The target is the SMC-Scp complex subunit ScpB from Clostridia.

Target sequence: MTINSWAVIECILFMSSEPVALETLTKISGFDREEVLAALEDLRSVYREKGHSIDVVKVGKGWQICIRPEFSSYAEKLYPVKQKRLSHAALETLSIIAYRQPITRAEIEKIRGVKTDKVIQTLLERGLIAEVGRRKGPGRPLLYGTTAKFLLEFNLKDLSELPPPETFFKKNTDNT

Starting nanobody, numbered sequentially rather than by an antibody scheme: EVQLVESGGGLVQAGGSLRLSCVASGIKIDDVFGAWYRQPPGNERDWVATIVEILPLPADSVKGRFTVSRDNAKNTLYLQMNSLEPEDTATYYCWDYFYEIWGQGTLVTVSS

Structure prediction before any mutation:
Amino acid sequence: MTINSWAVIECILFMSSEPVALETLTKISGFDREEVLAALEDLRSVYREKGHSIDVVKVGKGWQICIRPEFSSYAEKLYPVKQKRLSHAALETLSIIAYRQPITRAEIEKIRGVKTDKVIQTLLERGLIAEVGRRKGPGRPLLYGTTAKFLLEFNLKDLSELPPPETFFKKNTDNT
Amino acid sequence: EVQLVESGGGLVQAGGSLRLSCVASGIKIDDVFGAWYRQPPGNERDWVATIVEILPLPADSVKGRFTVSRDNAKNTLYLQMNSLEPEDTATYYCWDYFYEIWGQGTLVTVSS
Repeated sequence: MTINSWAVIECILFMSSEPVALETLTKISGFDREEVLAALEDLRSVYREKGHSIDVVKVGKGWQICIRPEFSSYAEKLYPVKQKRLSHAALETLSIIAYRQPITRAEIEKIRGVKTDKVIQTLLERGLIAEVGRRKGPGRPLLYGTTAKFLLEFNLKDLSELPPPETFFKKNTDNT
Repeated sequence: EVQLVESGGGLVQAGGSLRLSCVASGIKIDDVFGAWYRQPPGNERDWVATIVEILPLPADSVKGRFTVSRDNAKNTLYLQMNSLEPEDTATYYCWDYFYEIWGQGTLVTVSS
């Protein structure tokens, strides 16, 4: 019986507790790069066409199987654990990115008045923001923007469900 | 085969317009992120514009002139370029976030 290539990739992703990079997928599966990418697309199609509760998401440089956000309430009922909420600093930073995207770390720090390295890393690891480009100029700093996971995970319809923008603008402007 | 293919480049006079297309095959284009980059002759690849879901996010240098859009039914990402300037001369690439793959590029030359 032939084992489908997407099922091999599913097995690897399912067994991993962390996002799996392309290099790891090729090494373990024995597939080349094009075969892995095609298998990932096939797997995503299987999940979408059948209305599965799980999907493949991109996190940093790797892929991971996650519960789709609309099913998260069932997982929470099964494991009613204290889910780590975003800190106030993380939520504030996420709100700034949502309103000002595309935005650099330096621009965020200017608005917040504090370093944001750890907060940005946390938001990236949770898949709530992504690198969406680089600003031209010295250093060519990375630009950040919000993801579809951001809207779905927070069950947000629009930005009005976040802290008001004036809370974040007090530090840097008196004309808004 | 998994690939992105750009088209619609060419020679255009300053002030003119072009519409670039990026068609994916072997994959569906990402339904959240789509991005365009460009590489001017002799320079590094620069970010041009990104679309996040339905929200277009242009670089400052092309703001108001370039617009990214996506048609999921056609598996295509677009870049509408208006009011072209000679400084826009470059090879334009689309980039897929989910698979981290690049297209082959399409050359845009803007003459004075």

All structures and binding outcomes here are computed predictions, not assay measurements.

## Variant 1

Problem: Binder F33 in CDR1 contacts target A130, V132 and T147. True or false: F33->I would boost predicted affinity.

Solution: True, so it enters the working design. I33 touches only T147; the contacts do not explain the gain.

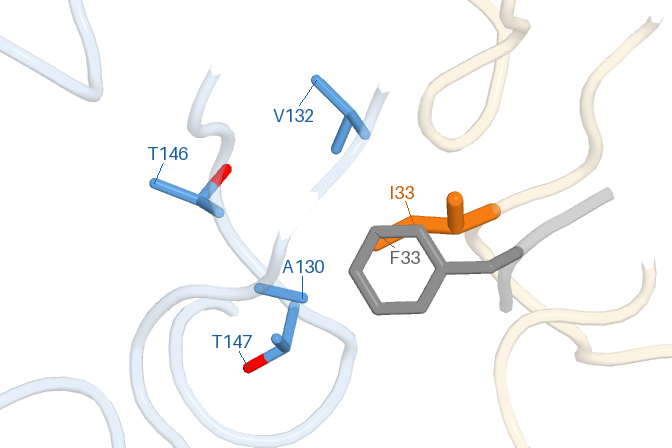
F33->I beside target A130, V132 and T147, with old side chains gray, new ones orange and target residues blue. Dashes in these pictures mark polar contacts in a single prediction; the text follows the consensus of the predictions, so the two can differ.

## Variant 2

Problem: In CDR1, K28's backbone hydrogen-bonds to target E41, and V32 contacts target T147 and A148. How does K28->T/V32->N change affinity?

Solution: It probably raises it, and both are kept. T28 adds another hydrogen bond to E41, which may help, while N32 grazes target R44.

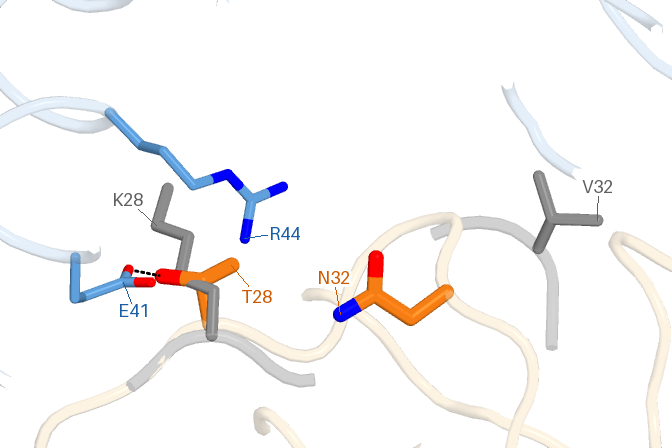
K28->T/V32->N near target E41 and R44, with the old binder overlaid on the new pose.

## Variant 3

Problem: Binder I54 grazes target D158 and S160. In CDR3, F98 nestles among target R44, V56, V57, K58 and W63, and E100 salt-bridges K58. Should I54->R/F98->I/E100->V go into affinity maturation?

Solution: No; predicted binding suffers badly, and no reliable pose emerges. Losing F98's ring is one plausible cause.

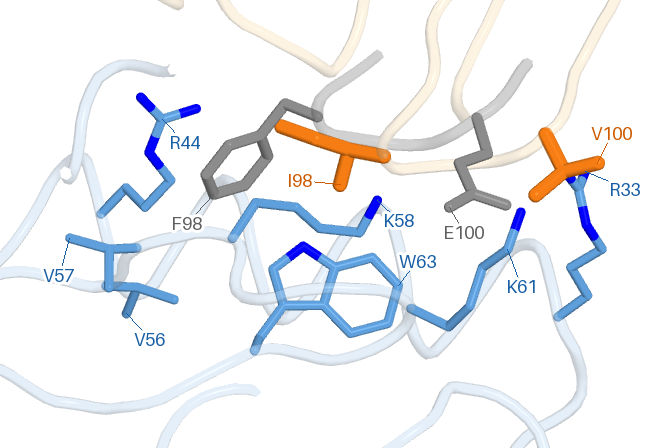
F98->I/E100->V overlaid on the earlier pose, near target R44, K58 and W63.

## Variant 4

Problem: Binder D30 salt-bridges target R48, I54 grazes target D158 and S160, and I101 brushes target R33 and L37. Does D30->G/I54->A/I101->V bind more tightly or more loosely?

Solution: Neither, by prediction, so the working design stands. V101 keeps the light contacts, while G30 and A54 hold none, suggesting the salt bridge is dispensable.

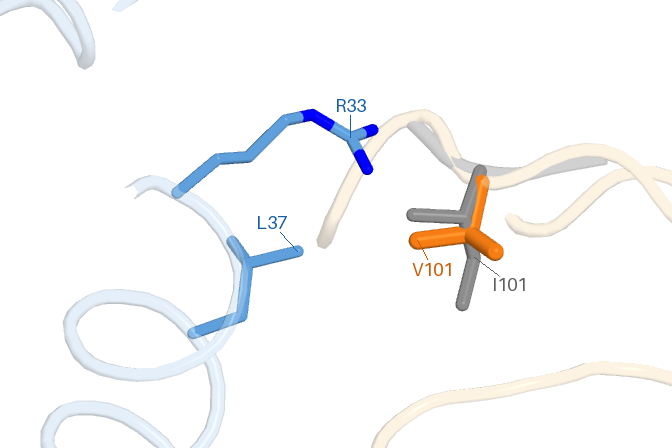
I101->V beside target R33 and L37.

## Variant 5

Problem: Binder D30 pairs with target R48, and F98 occupies the pocket at target W63. Does D30->F/F98->W disrupt association?

Solution: Yes, predicted association is severely disrupted, with no dependable pose. Tryptophan may be too bulky for the pocket, though F30 could contribute.

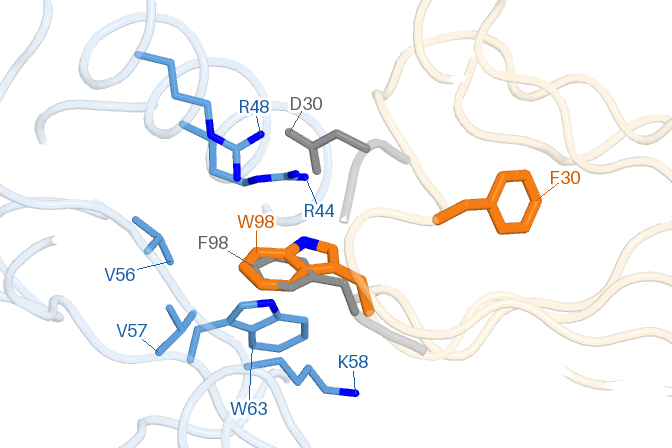
D30->F/F98->W near target R44, R48 and W63.

## Variant 6

Problem: Binder I27 rests against target E41, I54 grazes target D158 and S160, and F98 fills its pocket. Determine whether binding rises after I27->E/I54->L/F98->R.

Solution: No, predicted binding falls steeply, and the pose is uncertain. E27 might repel E41, and R98 would bring positive charge beside target R44 and K58.

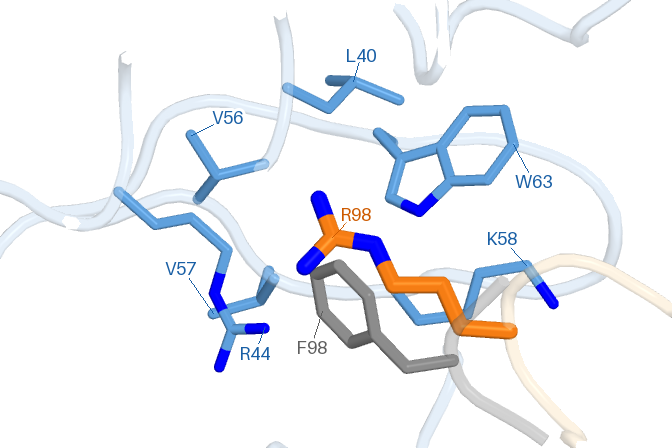
F98->R overlaid on the earlier pose, near target R44, K58 and W63.

## Variant 7

Problem: Binder T28 hydrogen-bonds to target E41, and T50 to target V132's backbone. Y97 contacts target K58 and A130, beside the pocket-bound F98. True or false: T28->I/T50->V/Y97->F/F98->I would boost affinity.

Solution: False; predicted affinity drops sharply, without a trustworthy pose. Losing both threonine hydroxyls and F98's ring could each matter.

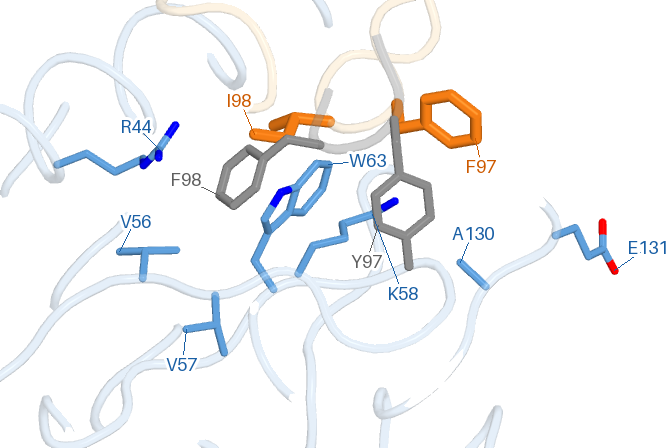
Y97->F/F98->I overlaid on the earlier pose, near target K58, W63 and A130.

## Variant 8

Problem: Binder I27 touches target E41, while E100 salt-bridges target K58 and bonds through its backbone to target R33. How does I27->R/E100->D change affinity?

Solution: It probably lowers it. R27 meets E41 without forming a salt bridge, and the shorter D100 only grazes target K58 and K61. Binder Y99 also loses target L40. Neither substitution can be singled out.

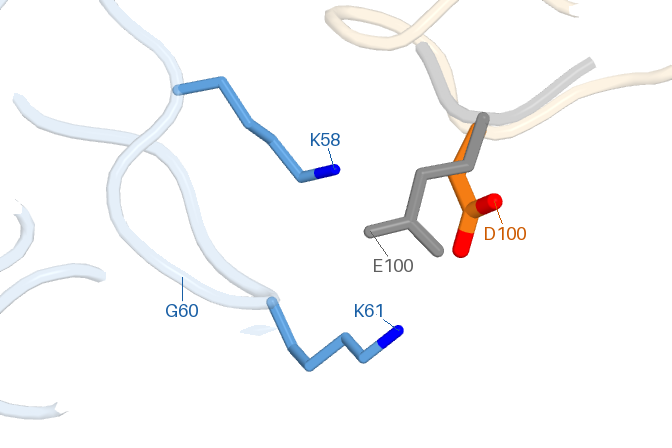
E100->D beside target K58 and K61.

## Variant 9

Problem: Binder N32 brushes target R44. Y97 lies against target K58 and A130, its backbone bonded to K58. Should N32->I/Y97->R go into affinity maturation?

Solution: No; it seems to undermine modelled binding. I32 holds no contact, R97 retains only the backbone bond, and binder D60 loses its salt bridge to target R135. Arginine may be unwelcome near K58.

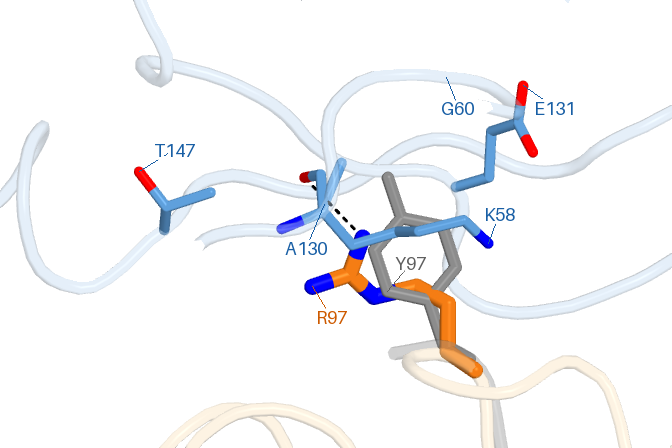
Y97->R near target K58, A130 and E131.

## Variant 10

Problem: In CDR2, V52 contacts target L159, and I54 grazes target D158 and S160. In CDR3, Y97 and E100 both engage target K58. Does V52->T/I54->V/Y97->Q/E100->D bind more tightly or more loosely?

Solution: More tightly, by prediction, and all four are carried forward. T52 grazes target V132, V54 meets target A148 and L151, Q97 holds K58, and D100 keeps a backbone bond to target R33. Framework Y37 and E44 gain hydrogen bonds to the backbone of target R134 and G137, though D46 and W47 lose contacts. These gains may outweigh the lost K58 salt bridge.

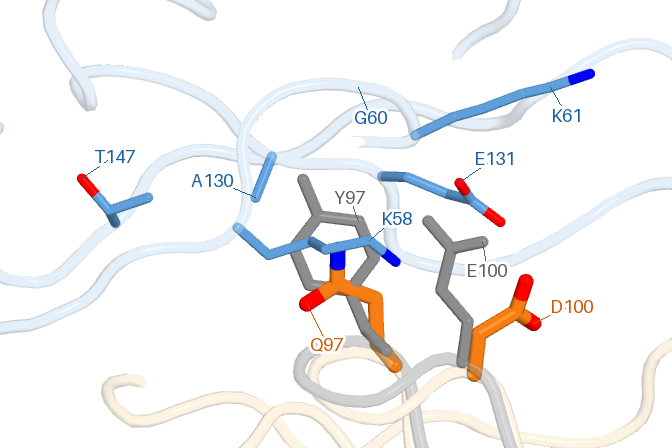
Y97->Q/E100->D near target K58, K61 and A130.

## Variant 11

Problem: Binder L55 contacts target L159, F98 fills its pocket, Y99 touches target L37 and hydrogen-bonds to E41, and D100's backbone bonds to target R33. Does L55->E/F98->L/Y99->D/D100->P disrupt association?

Solution: Yes, severely in the prediction, which finds no credible pose. Stripping two rings from CDR3 and placing an acid near E41 are likely contributors.

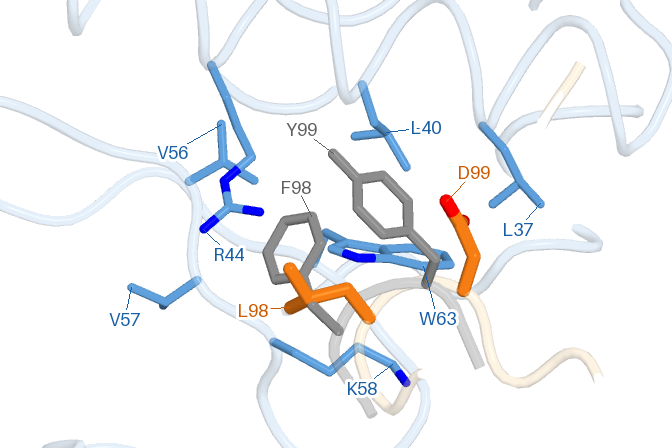
F98->L/Y99->D overlaid on the earlier pose, near target L37, R44 and W63.

## Variant 12

Problem: In the working design, CDR1 residues D30 and G34 make no lasting target contact. Determine whether binding rises after D30->S/G34->V.

Solution: Yes, predicted binding rises, and both are kept. Neither new residue holds the target, but binder W47 gains target G133, F98 gains a backbone bond to target K58, and Y99 reaches target L40. The effect is presumably indirect, perhaps through loop shape.

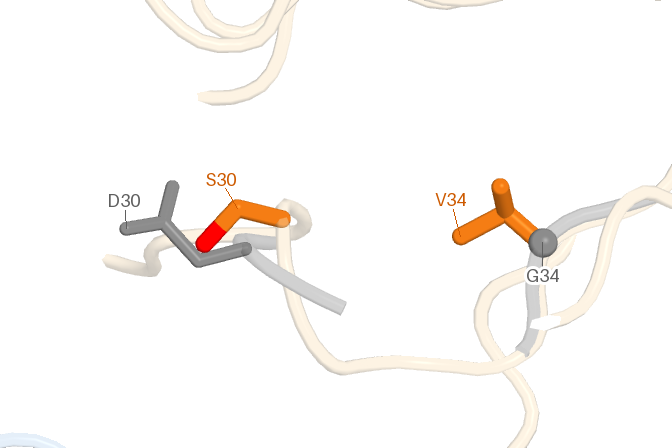
D30->S/G34->V, with no target residue close enough to draw.

## Variant 13

Problem: In CDR2, L55 contacts target L159, L57 contacts target Q101, P102 and V132, and P58 has no regular partner. True or false: L55->F/L57->G/P58->Y would boost affinity.

Solution: True, predicted affinity goes up, and all three are adopted. F55 covers target Q101, P102, V132 and G145, G57 grazes P102, and Y58 stays free. Glycine may make room for the ring on this largely nonpolar patch.

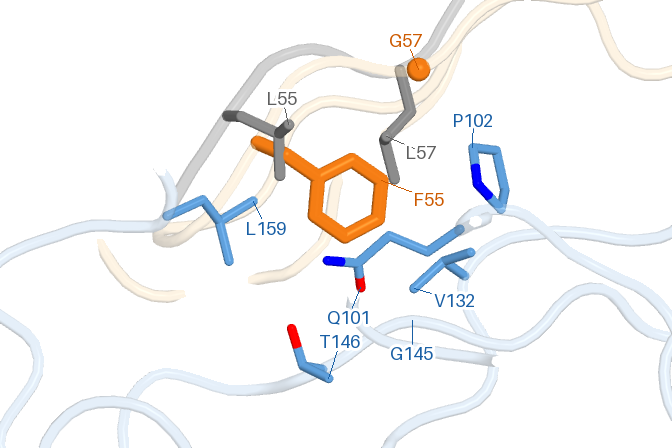
L55->F/L57->G near target Q101, P102, V132 and G145.

## Variant 14

Problem: Binder T50 touches target V132 and hydrogen-bonds to its backbone, while Q97's backbone bonds to target K58. How does T50->M/Q97->H change affinity?

Solution: It probably lowers it greatly. H97 adds a bond to target E131's backbone, but M50, touching target P102 and V132, loses threonine's hydrogen bond. Binder E44 and R45 release target R140, and F55 leaves V132. The longer methionine may crowd this patch.

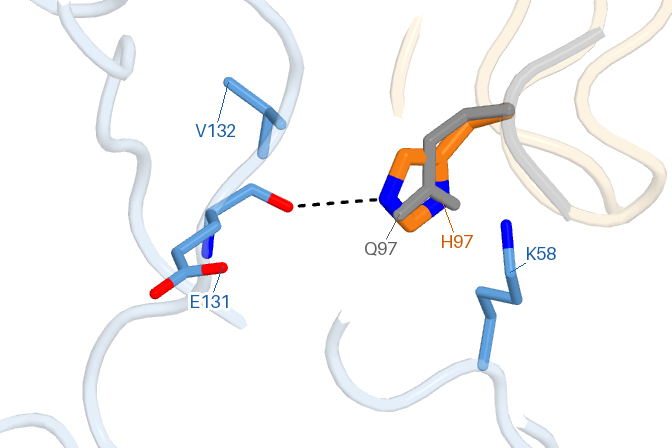
Q97->H near target K58, E131 and V132.

## Variant 15

Problem: Binder T50 bonds to target V132, and F98 fills its pocket with backbone bonds to target K58 and W63. Should T50->D/F98->W go into affinity maturation?

Solution: No; predicted binding is much weaker, with no settled pose. Burying a charge against V132 or overfilling the pocket could be responsible.

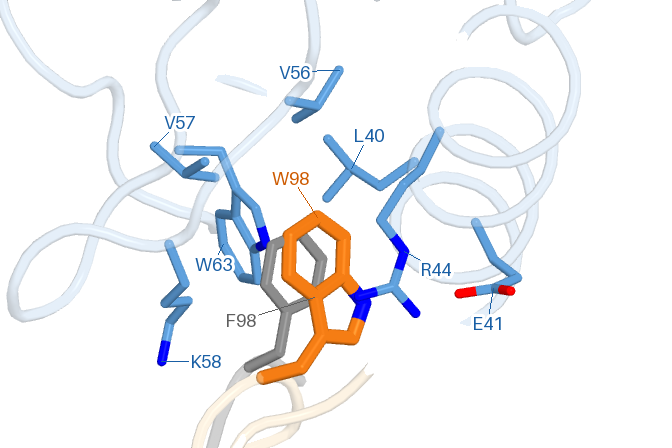
F98->W among target R44, V56, K58 and W63.

## Variant 16

Problem: Binder N32 hydrogen-bonds to target R44, F55 covers the patch at target P102, and F98 sits against target W63. Does N32->Y/F55->W/F98->Y bind more tightly or more loosely?

Solution: Far more loosely, by prediction. Yet Y32 bonds to target E41 and R44, W55 to target Q101 and T146, and Y98 to target V56. Binder T28 loses both bonds to E41, possibly displaced by Y32, but the contacts hardly explain so large a drop.

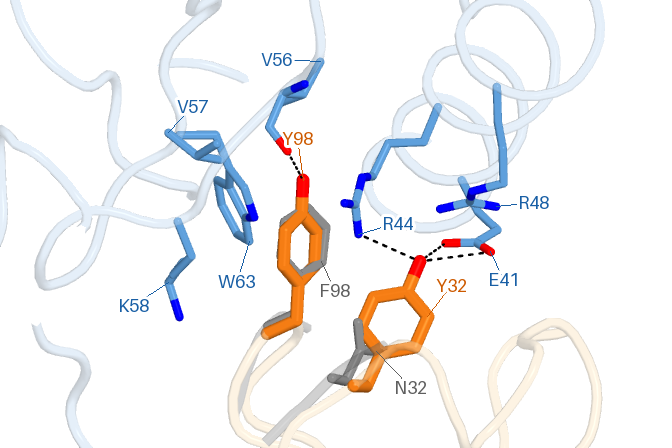
N32->Y/F98->Y near target E41, R44, V56 and W63.

## Variant 17

Problem: Binder I27 contacts target E41, I33 touches target V132, V54 meets target T147, L151 and L159, and Y99 engages target L37 and E41. Does I27->D/I33->P/V54->P/Y99->R disrupt association?

Solution: Yes, predicted association is badly disrupted, and no pose is convincing. The prolines may distort the loops, D27 may repel E41, and Y99's ring is gone.

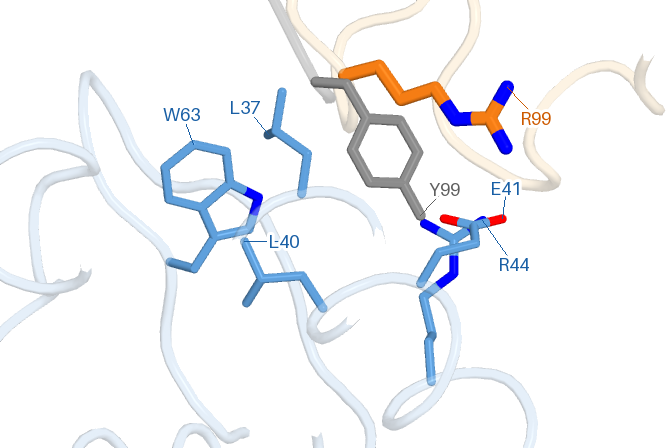
Y99->R overlaid on the earlier pose, near target L37, E41 and R44.

## What the predictions favor

Variant 13 is the best overall, with a confidently modelled interface and far stronger predicted binding than the start. It accumulates the substitutions of variants 1, 2, 10, 12 and 13.

Final sequence: EVQLVESGGGLVQAGGSLRLSCVASGITISDNIVAWYRQPPGNERDWVATITEVFPGYADSVKGRFTVSRDNAKNTLYLQMNSLEPEDTATYYCWDQFYDIWGQGTLVTVSS

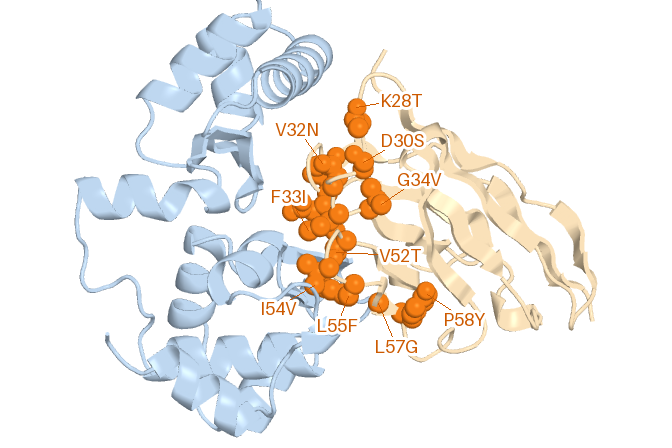
The final complex, with the target pale blue, the binder pale orange and side chains differing from the start as orange spheres.

The predictions favor phenylalanine at binder position 98, in the pocket formed by target R44, V56, V57, K58 and W63. Every variant replacing it fares far worse, although none changes it alone. Along the neighboring target helix, they favor Y99 and nonpolar I27 against E41, with small polar T28 and N32 hydrogen-bonding to E41 and R44.

Around target V132, they favor I33, a small hydrogen-bonding T50 and an aromatic F55 paired with G57, while V54 meets the target's nonpolar L151 and L159. In the binder framework, W47 rests on target P102 and L143, and Y37, E44, R45 and D46 make polar contacts along target R134 to R140.

With the caution that these substitutions all come in combination, the predictions argue against replacing F98, Y99 or T50, charging position 27, or putting prolines into the contact loops. Extra hydrogen bonds alone do not guarantee better predicted binding.